# An antibody Fv against a Polyangiaceae DUF4351 protein

A lysine near the end of a helix marked this site on the DUF4351 domain-containing protein from a Polyangiaceae bacterium. Beside it lay an arginine, a proline-bearing loop and a second helical patch near the C-terminus. All structures and binding effects described here came from computation, not experiment.

Target sequence: MNTQEIMDRFQREAELRGERRGELRGELRGELRGRRNTILHLLRRKFGELPPNIAARIQAANADMLEKLEDKLLFASSLDEVFAP

Starting Fv: VH: EVQLQESGPSLVKPSQTLSLTCSVTGDSITEYDWSWIRKFPGNKLEYMGYIRTDGSTYYHPSLKSRISITRDTSKNQYYLQLNSVTTEDTATYYCASFGMDVWGAGTTVTVSS VL: DIVLTQSPATLSVTPGDSVSLSCRASQSVLSSLHWYQQKSHESPRLLIKYATTLQSGIPSRFSGSGSGTDFTLSINSVETEDFGMYFCQQALSRPQTFGGGTKLEIK

This is the structural model for those sequences.
């Protein structure tokens, strides 16, 4: 399963679960944590052991940043390329 | 733990095609990007290219007309094919993960008449 | 292609000495510079990624510094198992390229 398929499945599952407002907020925080961990896993598979500052940036990434990282992951040849504007 | 092992001929004649196999154990090859690197006599290293998780490839421009990197996910193997070899292609060939934290043992290929 | 120039080509030392190996890039590679050790009859071993990040299992006597074009691998108190070849590699721009290597040998 490629990165996009993983992210698509996660997003669909989040939408189906998040029907109540308070529970939706909790589920969105959990989904962000899950997306961050998935991206870290994929980056480590591709690039090997990550610098601690890079791992920290991923763990603090918001939804917009995660989407950009997901879009770049497949074709990037360096971590600098992954984080480029 | 992921492990890599190269296999293929140790001697290839000029103008022929060099074909090498990298056998991967410990995880599925579809989860990683995979590289081929070679070391020439004299300790010069050259990055040859890589195959991505979706099967797409990147090749060093100097090799682009002669190189092919492919995979067989059912065998958990990926391959190097280098066409029209010359004695200048004599080297030790390594398969490695794209991050280059996991390497095969290397296989020495001599191109000679 | 980005050219990496390693110096010196050979470095002869006695165990216990501290040494520095140089890698200079023909243009900035930011911090996308990695260091490898290769001993006789072995595959390359990744020591340091992104100029300064020591890899798991690598002794703390190894350290890396630099950014841009000038990079250094330092070995504090060389041990007998440290002798061999050392290569730098840039991974900022395709094609990825390697330096010519420094041979660390016993004096």
């Amino acid at each position: 399963m490629n990165t996009q398929e993983i992210m698509d499945r996660f997003q669909r599952e989040a939408e189906l679960r998040g029907e109540r407002r308070g529970e939706l907020r909790g589920e969105l925080r959990g989904e962000l944590r899950g997306r961050r961990n998935t991206i870290l896993h994929l980056l480590r598979r591709k690039f090997g052991e990550l610098p601690p500052n890079i791992a920290a940036r991923i763990q603090a990434a918001n939804a917009d940043m995660l989407e950009k990282l997901e879009d770049k992951l497949l074709f990037a040849s360096s971590l600098d390329e992954v984080f480029a504007p | 733990e992921v492990q890599l092992q190269e296999s293929g001929p140790s001697l290839v004649k000029p103008s022929q095609t060099l074909s090498l196999t990298c056998s991967v154990t410990g995880d599925s090859i579809t989860e990683y990007d995979w590289s081929w690197i070679r070391k020439f006599p004299g300790n010069k290293l050259e990055y040859m290219g890589y195959i991505r998780t979706d099967g797409s490839t990147y090749y060093h421009p100097s090799l682009k007309s002669r190189i092919s990197i492919t995979r067989d996910t059912s065998k958990n193997q990926y391959y190097l094919q280098l066409n029209s070899v010359t004695t200048e292609d004599t080297a030790t060939y390594y398969c490695a993960s794209f991050g280059m934290d996991v390497w095969g043992a290397g296989t020495t290929v001599t191109v000679s008449s | 292609d980005i050219v990496l120039t390693q110096s010196p080509a050979t470095l002869s030392v006695t165990p216990g000495d501290s040494v520095s190996l140089s890698c200079r890039a023909s243009q900035s590679v930011l911090s996308s510079l990695h260091w490898y050790q290769q001993k006789s009859h072995e595959s390359p071993r990744l020591l340091i990624k992104y100029a300064t990040t020591l890899q798991s299992g690598i002794p703390s006597r190894f350290s890396g510094s630099g950014s841009g074009t000038d990079f250094t691998l330092s070995i504090n108190s060389v041990e007998t198992e440290d002798f061999g070849m050392y290569f730098c590699q840039q991974a900022l721009s395709r094609p990825q390229t390697f330096g010519g290597g420094t041979k660390l040998e016993i004096k």

Numbering is sequential along each chain. Binder residues carry a VH or VL label, and unlabelled residues belong to the target.

In the starting model, VH Asp27 and Glu31 formed salt bridges with Arg45, and VH Asp33 with Lys46. VH Phe98 rested against Lys46, Phe47 and Ser77, while the VL loops reached Glu49, Pro51 and Asp80. A script chose the replacements. Each trial was compared with the baseline, the best design up to that point, and only improvements were carried forward.

## Trial 1: VL T53F and Q55L

VL T53F with Q55L appeared beneficial to predicted binding, and the pair entered the baseline. In CDR-L2, VL Thr53 had touched only Pro51, whereas phenylalanine covered Glu49, Leu50, Pro51 and Pro52. VL Lys49 also gained a hydrogen bond to the Glu49 backbone, while VL position 55 still only grazed Glu49. Aromatic rings pack well on prolines, a plausible source of the gain, though neither replacement was tested alone.

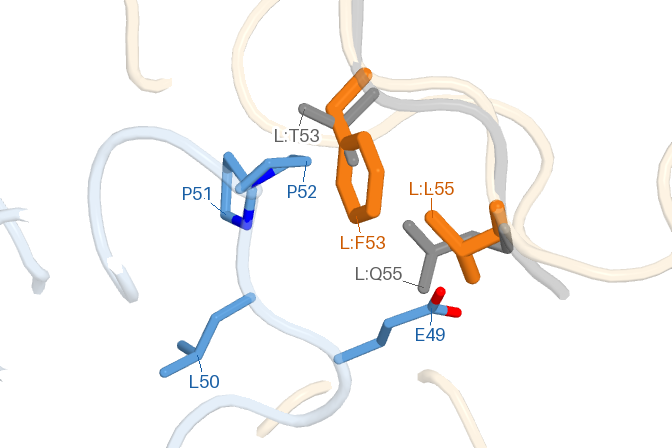
VL T53F and Q55L beside Glu49 to Pro52, with old side chains gray, new ones orange and target residues blue. Dashes in these pictures mark polar contacts in a single prediction; a bond that most other predictions lack is treated as absent in the text.

## Trial 2: VL S32H and F53D

The VL S32H and F53D variant was predicted to lose much of its affinity, and no reliable binding pose emerged. VL Ser32 had hydrogen-bonded to Asp80, where histidine may have been too bulky. Aspartate at VL 53 put a negative charge near Glu49 and the nonpolar prolines. Either could have been responsible.

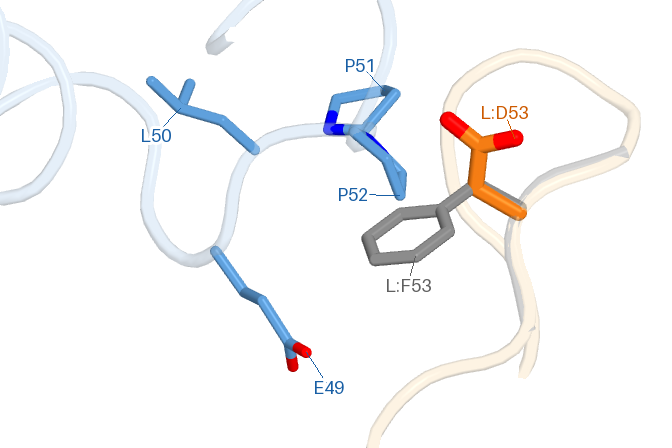
VL F53D overlaid on the baseline pose, beside Glu49 to Pro52.

## Trial 3: VL A91S

Given VL A91S, the model expected improved binding, and the serine was kept. The CDR-L3 alanine had hardly reached Ser77 and Ser78, but VL Ser91 made a backbone hydrogen bond to Ser77. VL Ser31 gained hydrogen bonds to Asp80, and VL Ser32 to Ser78. These apparently outweighed the lost packing of VL Leu92 on Asp80 and VL Arg94 on Ser77, suggesting a closer polar fit.

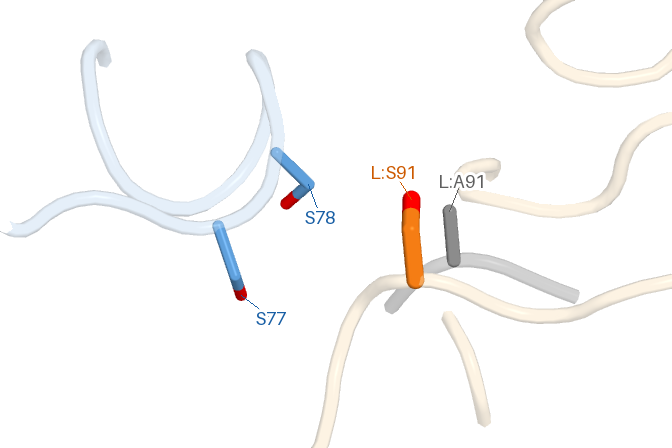
VL A91S next to Ser77 and Ser78.

## Trial 4: VH D27E and T53L

VH D27E with T53L appeared detrimental to predicted binding. VH Glu27 kept the charge of the aspartate but lost its salt bridge to Arg45, so side-chain length may have mattered. VH position 53 only brushed Leu74 before and after. The lost bridge was the likelier cause, although it was not isolated.

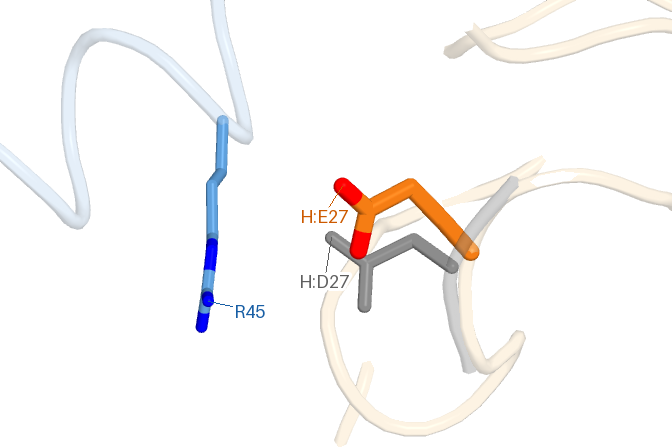
VH D27E near Arg45.

## Trial 5: VH Y32E, VL S31R and VL F53L

The variant with VH Y32E, VL S31R and VL F53L was expected to lose affinity sharply, and could not be placed with confidence. It gave up the VH Tyr32 ring on Arg45, the small VL Ser31 at Asp80 and the VL Phe53 ring on the prolines. The new charges were complementary to Arg45 and Asp80, but that did not rescue the combination.

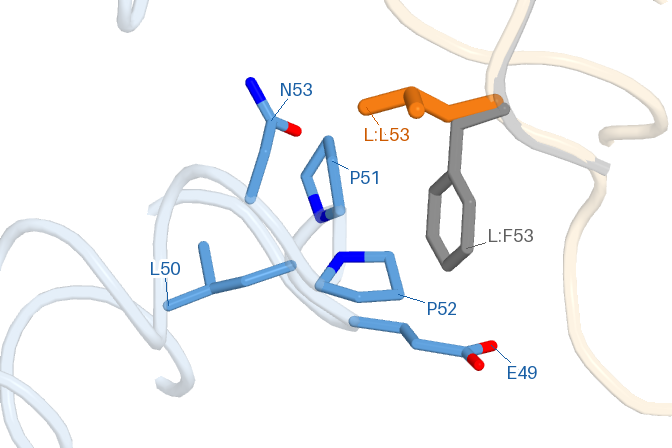
VL F53L overlaid on the baseline pose, beside Glu49 to Asn53.

## Trial 6: VL F53R

Given VL F53R alone, the model expected greatly diminished binding and found no dependable pose. Arginine might have paired with Glu49, but a flexible, charged side chain was probably a poor substitute for a ring lying on Leu50, Pro51 and Pro52.

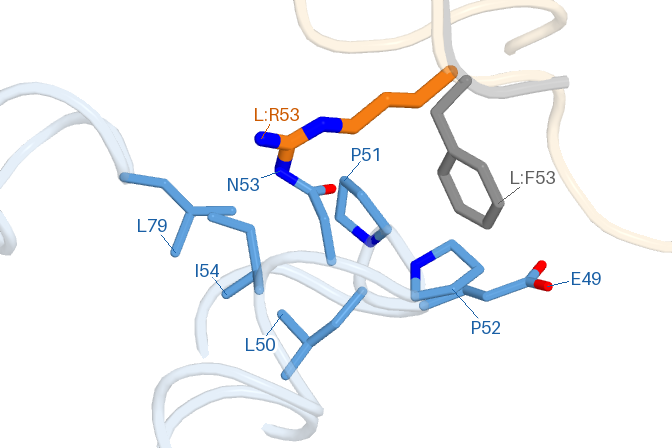
VL F53R overlaid on the baseline pose, near Glu49 to Ile54 and Leu79.

## Trial 7: VH I29V

VH I29V appeared inconsequential for predicted binding and was not kept. Neither residue at this CDR-H1 position made lasting contact with the target, which probably explained why losing a methylene group mattered so little.

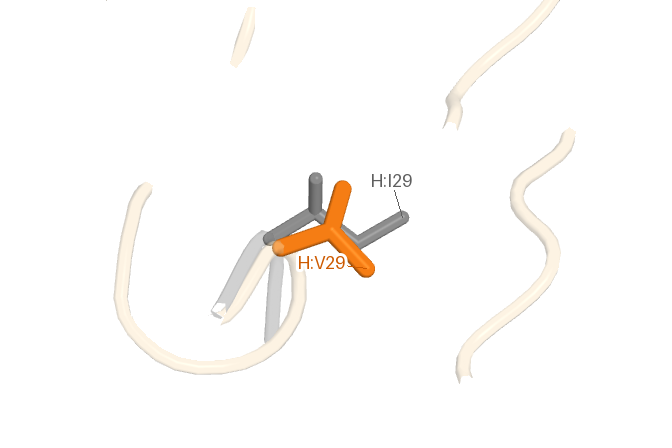
VH I29V, with no target residue close enough to draw.

## Trial 8: VH F98R and VL S32Q

The VH F98R and VL S32Q variant was predicted to suffer a large loss of affinity, with its pose left uncertain. In CDR-H3, arginine replaced the ring against Lys46, Phe47 and Ser77, bringing positive charge toward the lysine. Glutamine may also have been too long to reproduce the hydrogen bonds from VL Ser32 to Ser78 and Asp80.

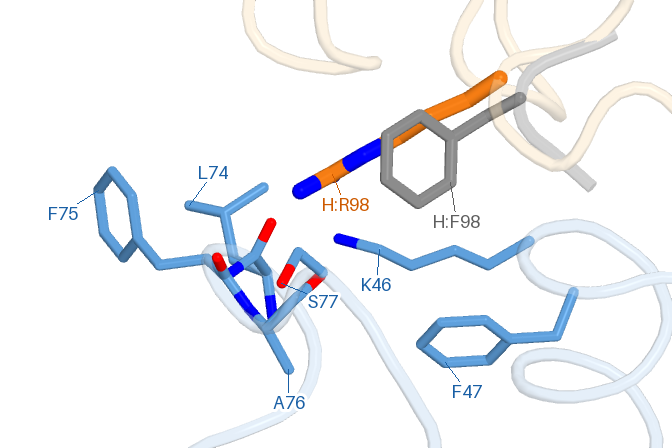
VH F98R overlaid on the baseline pose, near Lys46, Phe47 and Leu74 to Ser77.

## Trial 9: VH Y50F, VL K49Y and VL Y50Q

Given VH Y50F, VL K49Y and VL Y50Q, the model expected much weaker binding and settled on no clear pose. VH Tyr50 had only skimmed Phe75, so the VL replacements seemed likelier causes. The framework residue VL Lys49 had hydrogen-bonded to the Phe47 and Glu49 backbone, and VL Tyr50 had both packed on Leu79 and bonded to its backbone.

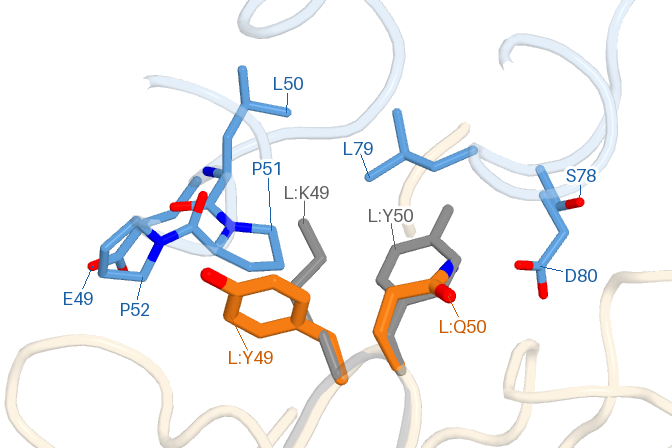
VL K49Y and Y50Q overlaid on the baseline pose, near Glu49 to Pro52 and Ser78 to Asp80.

## Trial 10: VL F53E

VL F53E appeared highly detrimental to predicted binding, leaving no trustworthy pose. Glutamate removed the ring from the prolines and may have repelled Glu49. Since arginine had also fared badly, this patch seemed to prefer nonpolar cover to a charge of either sign.

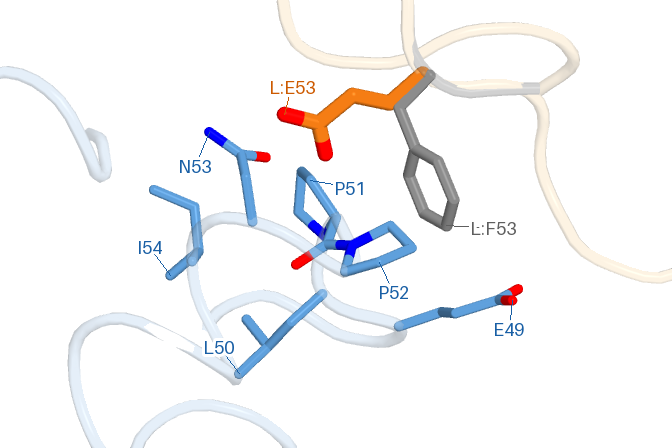
VL F53E overlaid on the baseline pose, beside Glu49 to Ile54.

## Trial 11: VH Y32D and VL Y50L

The VH Y32D and VL Y50L variant was expected to lose a great deal of affinity, and its placement was unreliable. Aspartate offered Arg45 a charge but little of the packing surface of VH Tyr32. Leucine stayed hydrophobic beside Leu79 but lacked the hydroxyl of VL Tyr50. The two effects could not be separated.

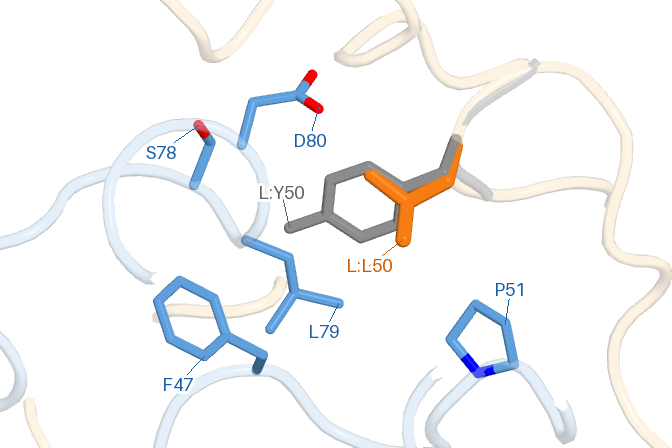
VL Y50L overlaid on the baseline pose, near Phe47, Pro51 and Ser78 to Asp80.

## Trial 12: VL R94W

Given VL R94W, the model expected severely diminished binding, with no convincing pose. VL Arg94 in CDR-L3 had hydrogen-bonded to the Phe75 backbone. Arginine suits exposed carbonyls at a helix end, and the rigid indole probably could not take over that role.

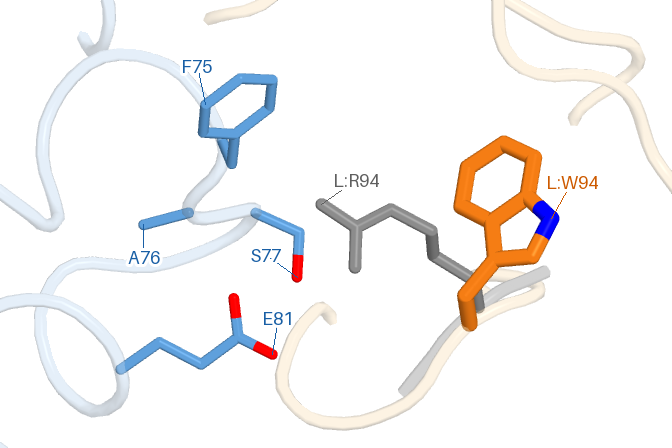
VL R94W near Phe75, Ala76, Ser77 and Glu81.

## Trial 13: VH R52G

VH R52G appeared very harmful to predicted binding, and the pose became uncertain. The long VH Arg52 side chain had lain against Leu74 and Phe75. Glycine removed that surface and may also have loosened CDR-H2.

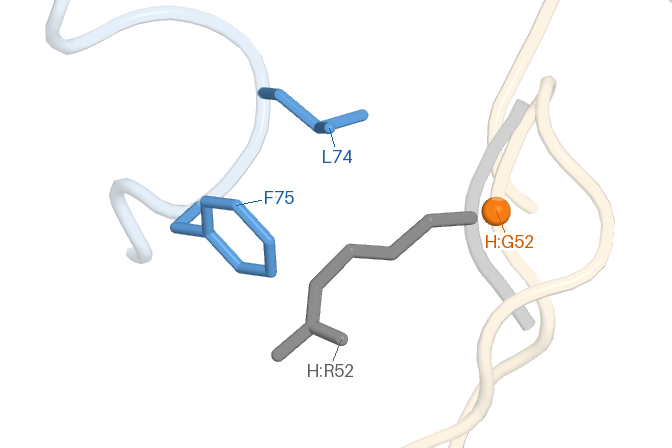
VH R52G overlaid on the baseline pose, beside Leu74 and Phe75.

## Trial 14: VH D33I

The VH D33I variant was predicted to lose affinity heavily and yielded no secure pose. Isoleucine could not form the salt bridge that VH Asp33 had made with Lys46, probably leaving the lysine's charge unpaired within the interface.

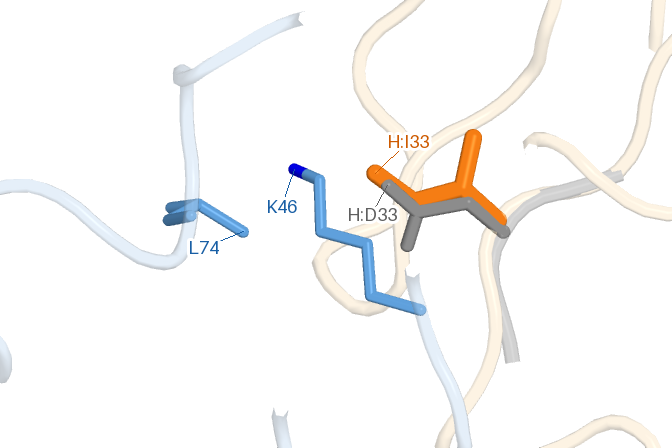
VH D33I overlaid on the baseline pose, near Lys46 and Leu74.

## Trial 15: VH D101T and VL S31Y

Given VH D101T and VL S31Y, the model expected far poorer binding and could not position the Fv reliably. VH Asp101 had only grazed Gly48 and Glu49, while VL Ser31 had hydrogen-bonded to Asp80. Tyrosine may have crowded that contact, though threonine could also have disturbed CDR-H3.

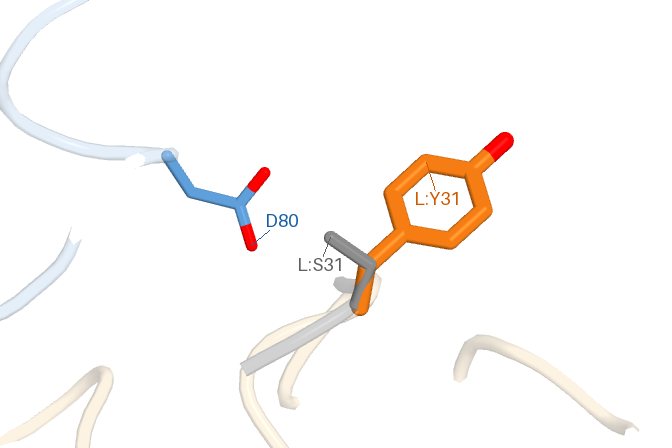
VL S31Y overlaid on the baseline pose, beside Asp80.

## Trial 16: VH Y32R and VL S56K

VH Y32R with VL S56K appeared strongly detrimental to predicted binding, with no credible pose. Arginine at VH 32 set a like charge where tyrosine had packed on Arg45. Lysine complemented Glu49 in charge, but may have been too long to preserve the hydrogen bonds that VL Ser56 had made there.

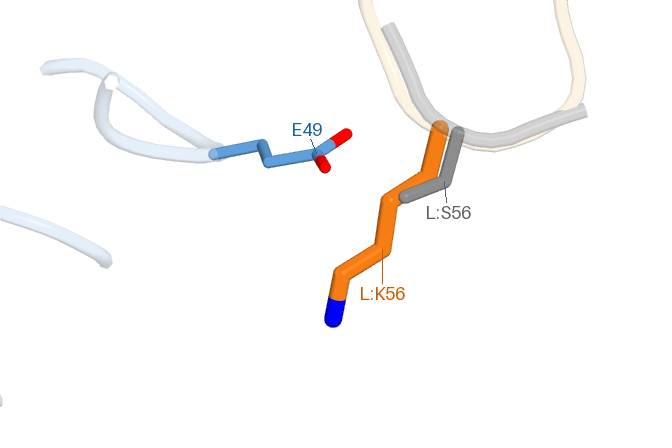
VL S56K overlaid on the baseline pose, beside Glu49.

## Trial 17: VH T53I, VH M100G and VL L92I

The variant with VH T53I, VH M100G and VL L92I was predicted to gain affinity and became the baseline. VH Ile53 still only brushed Leu74, and VH position 100 had no stable target contact before or after. VL Ile92 lost the leucine's backbone hydrogen bond to Ser77 and only lightly touched that region.

The replaced residues' own contacts did not explain the gain. Elsewhere, VH Asp101 now packed on Gly48 and hydrogen-bonded to the Glu49 backbone, although VH Arg52 came close to the like-charged Lys46. Glycine may have let CDR-H3 resettle, but no replacement could be credited alone.

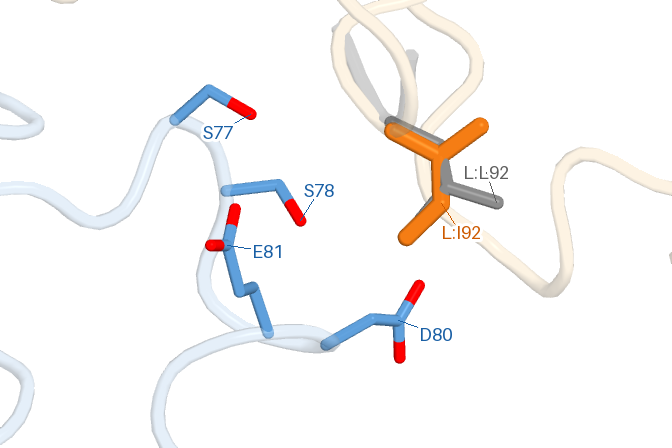
VL L92I near Ser77, Ser78, Asp80 and Glu81.

## Trial 18: VH F98W, VL I92W and VL R94Y

Given VH F98W, VL I92W and VL R94Y, the model expected drastically reduced binding and gave no firm pose. The tryptophans may have overfilled the spaces by Phe47 and Ser77. Tyrosine also removed the arginine that had bonded to the Phe75 backbone, a position where tryptophan alone had already fared badly.

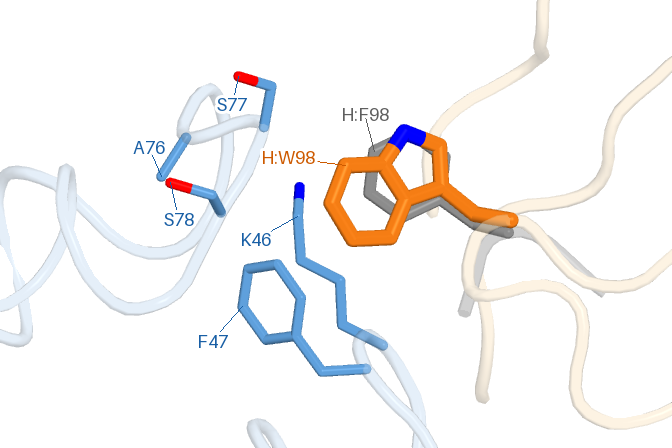
VH F98W overlaid on the baseline pose, near Lys46, Phe47 and Ala76 to Ser78.

## The resulting design

The best design came from trial 17 and carried VH T53I and M100G with VL T53F, Q55L, A91S and L92I. It was predicted to bind far better than the starting Fv, with a confidently modelled interface.

Final Fv: VH: EVQLQESGPSLVKPSQTLSLTCSVTGDSITEYDWSWIRKFPGNKLEYMGYIRIDGSTYYHPSLKSRISITRDTSKNQYYLQLNSVTTEDTATYYCASFGGDVWGAGTTVTVSS VL: DIVLTQSPATLSVTPGDSVSLSCRASQSVLSSLHWYQQKSHESPRLLIKYATFLLSGIPSRFSGSGSGTDFTLSINSVETEDFGMYFCQQSISRPQTFGGGTKLEIK

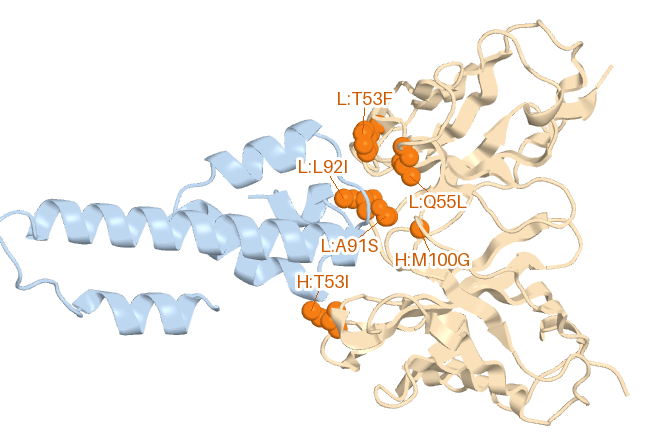
The final complex, with the target pale blue, the binder pale orange and side chains that differ from the start as orange spheres.

## What the predictions favored

The predictions favored short acidic residues facing the basic pair, with VH Asp33 at Lys46 and, less certainly, VH Asp27 at Arg45. They favored an aromatic ring at VL 53 over the prolines, a long side chain at VH 52 against Leu74 and Phe75, and arginine at VL 94 for the Phe75 backbone. Small polar residues suited Ser77 to Asp80, most clearly VL Ser91.

VH Tyr32 and Phe98, with VL Ser31, Ser32, Lys49, Tyr50 and Ser56, also carried the interface and seemed best retained, though they were only replaced in combinations. The predictions argued against charge at VL 53, loss of the Lys46 salt bridge, bulky residues in the serine network, and trading a packed ring for an apparent charge match.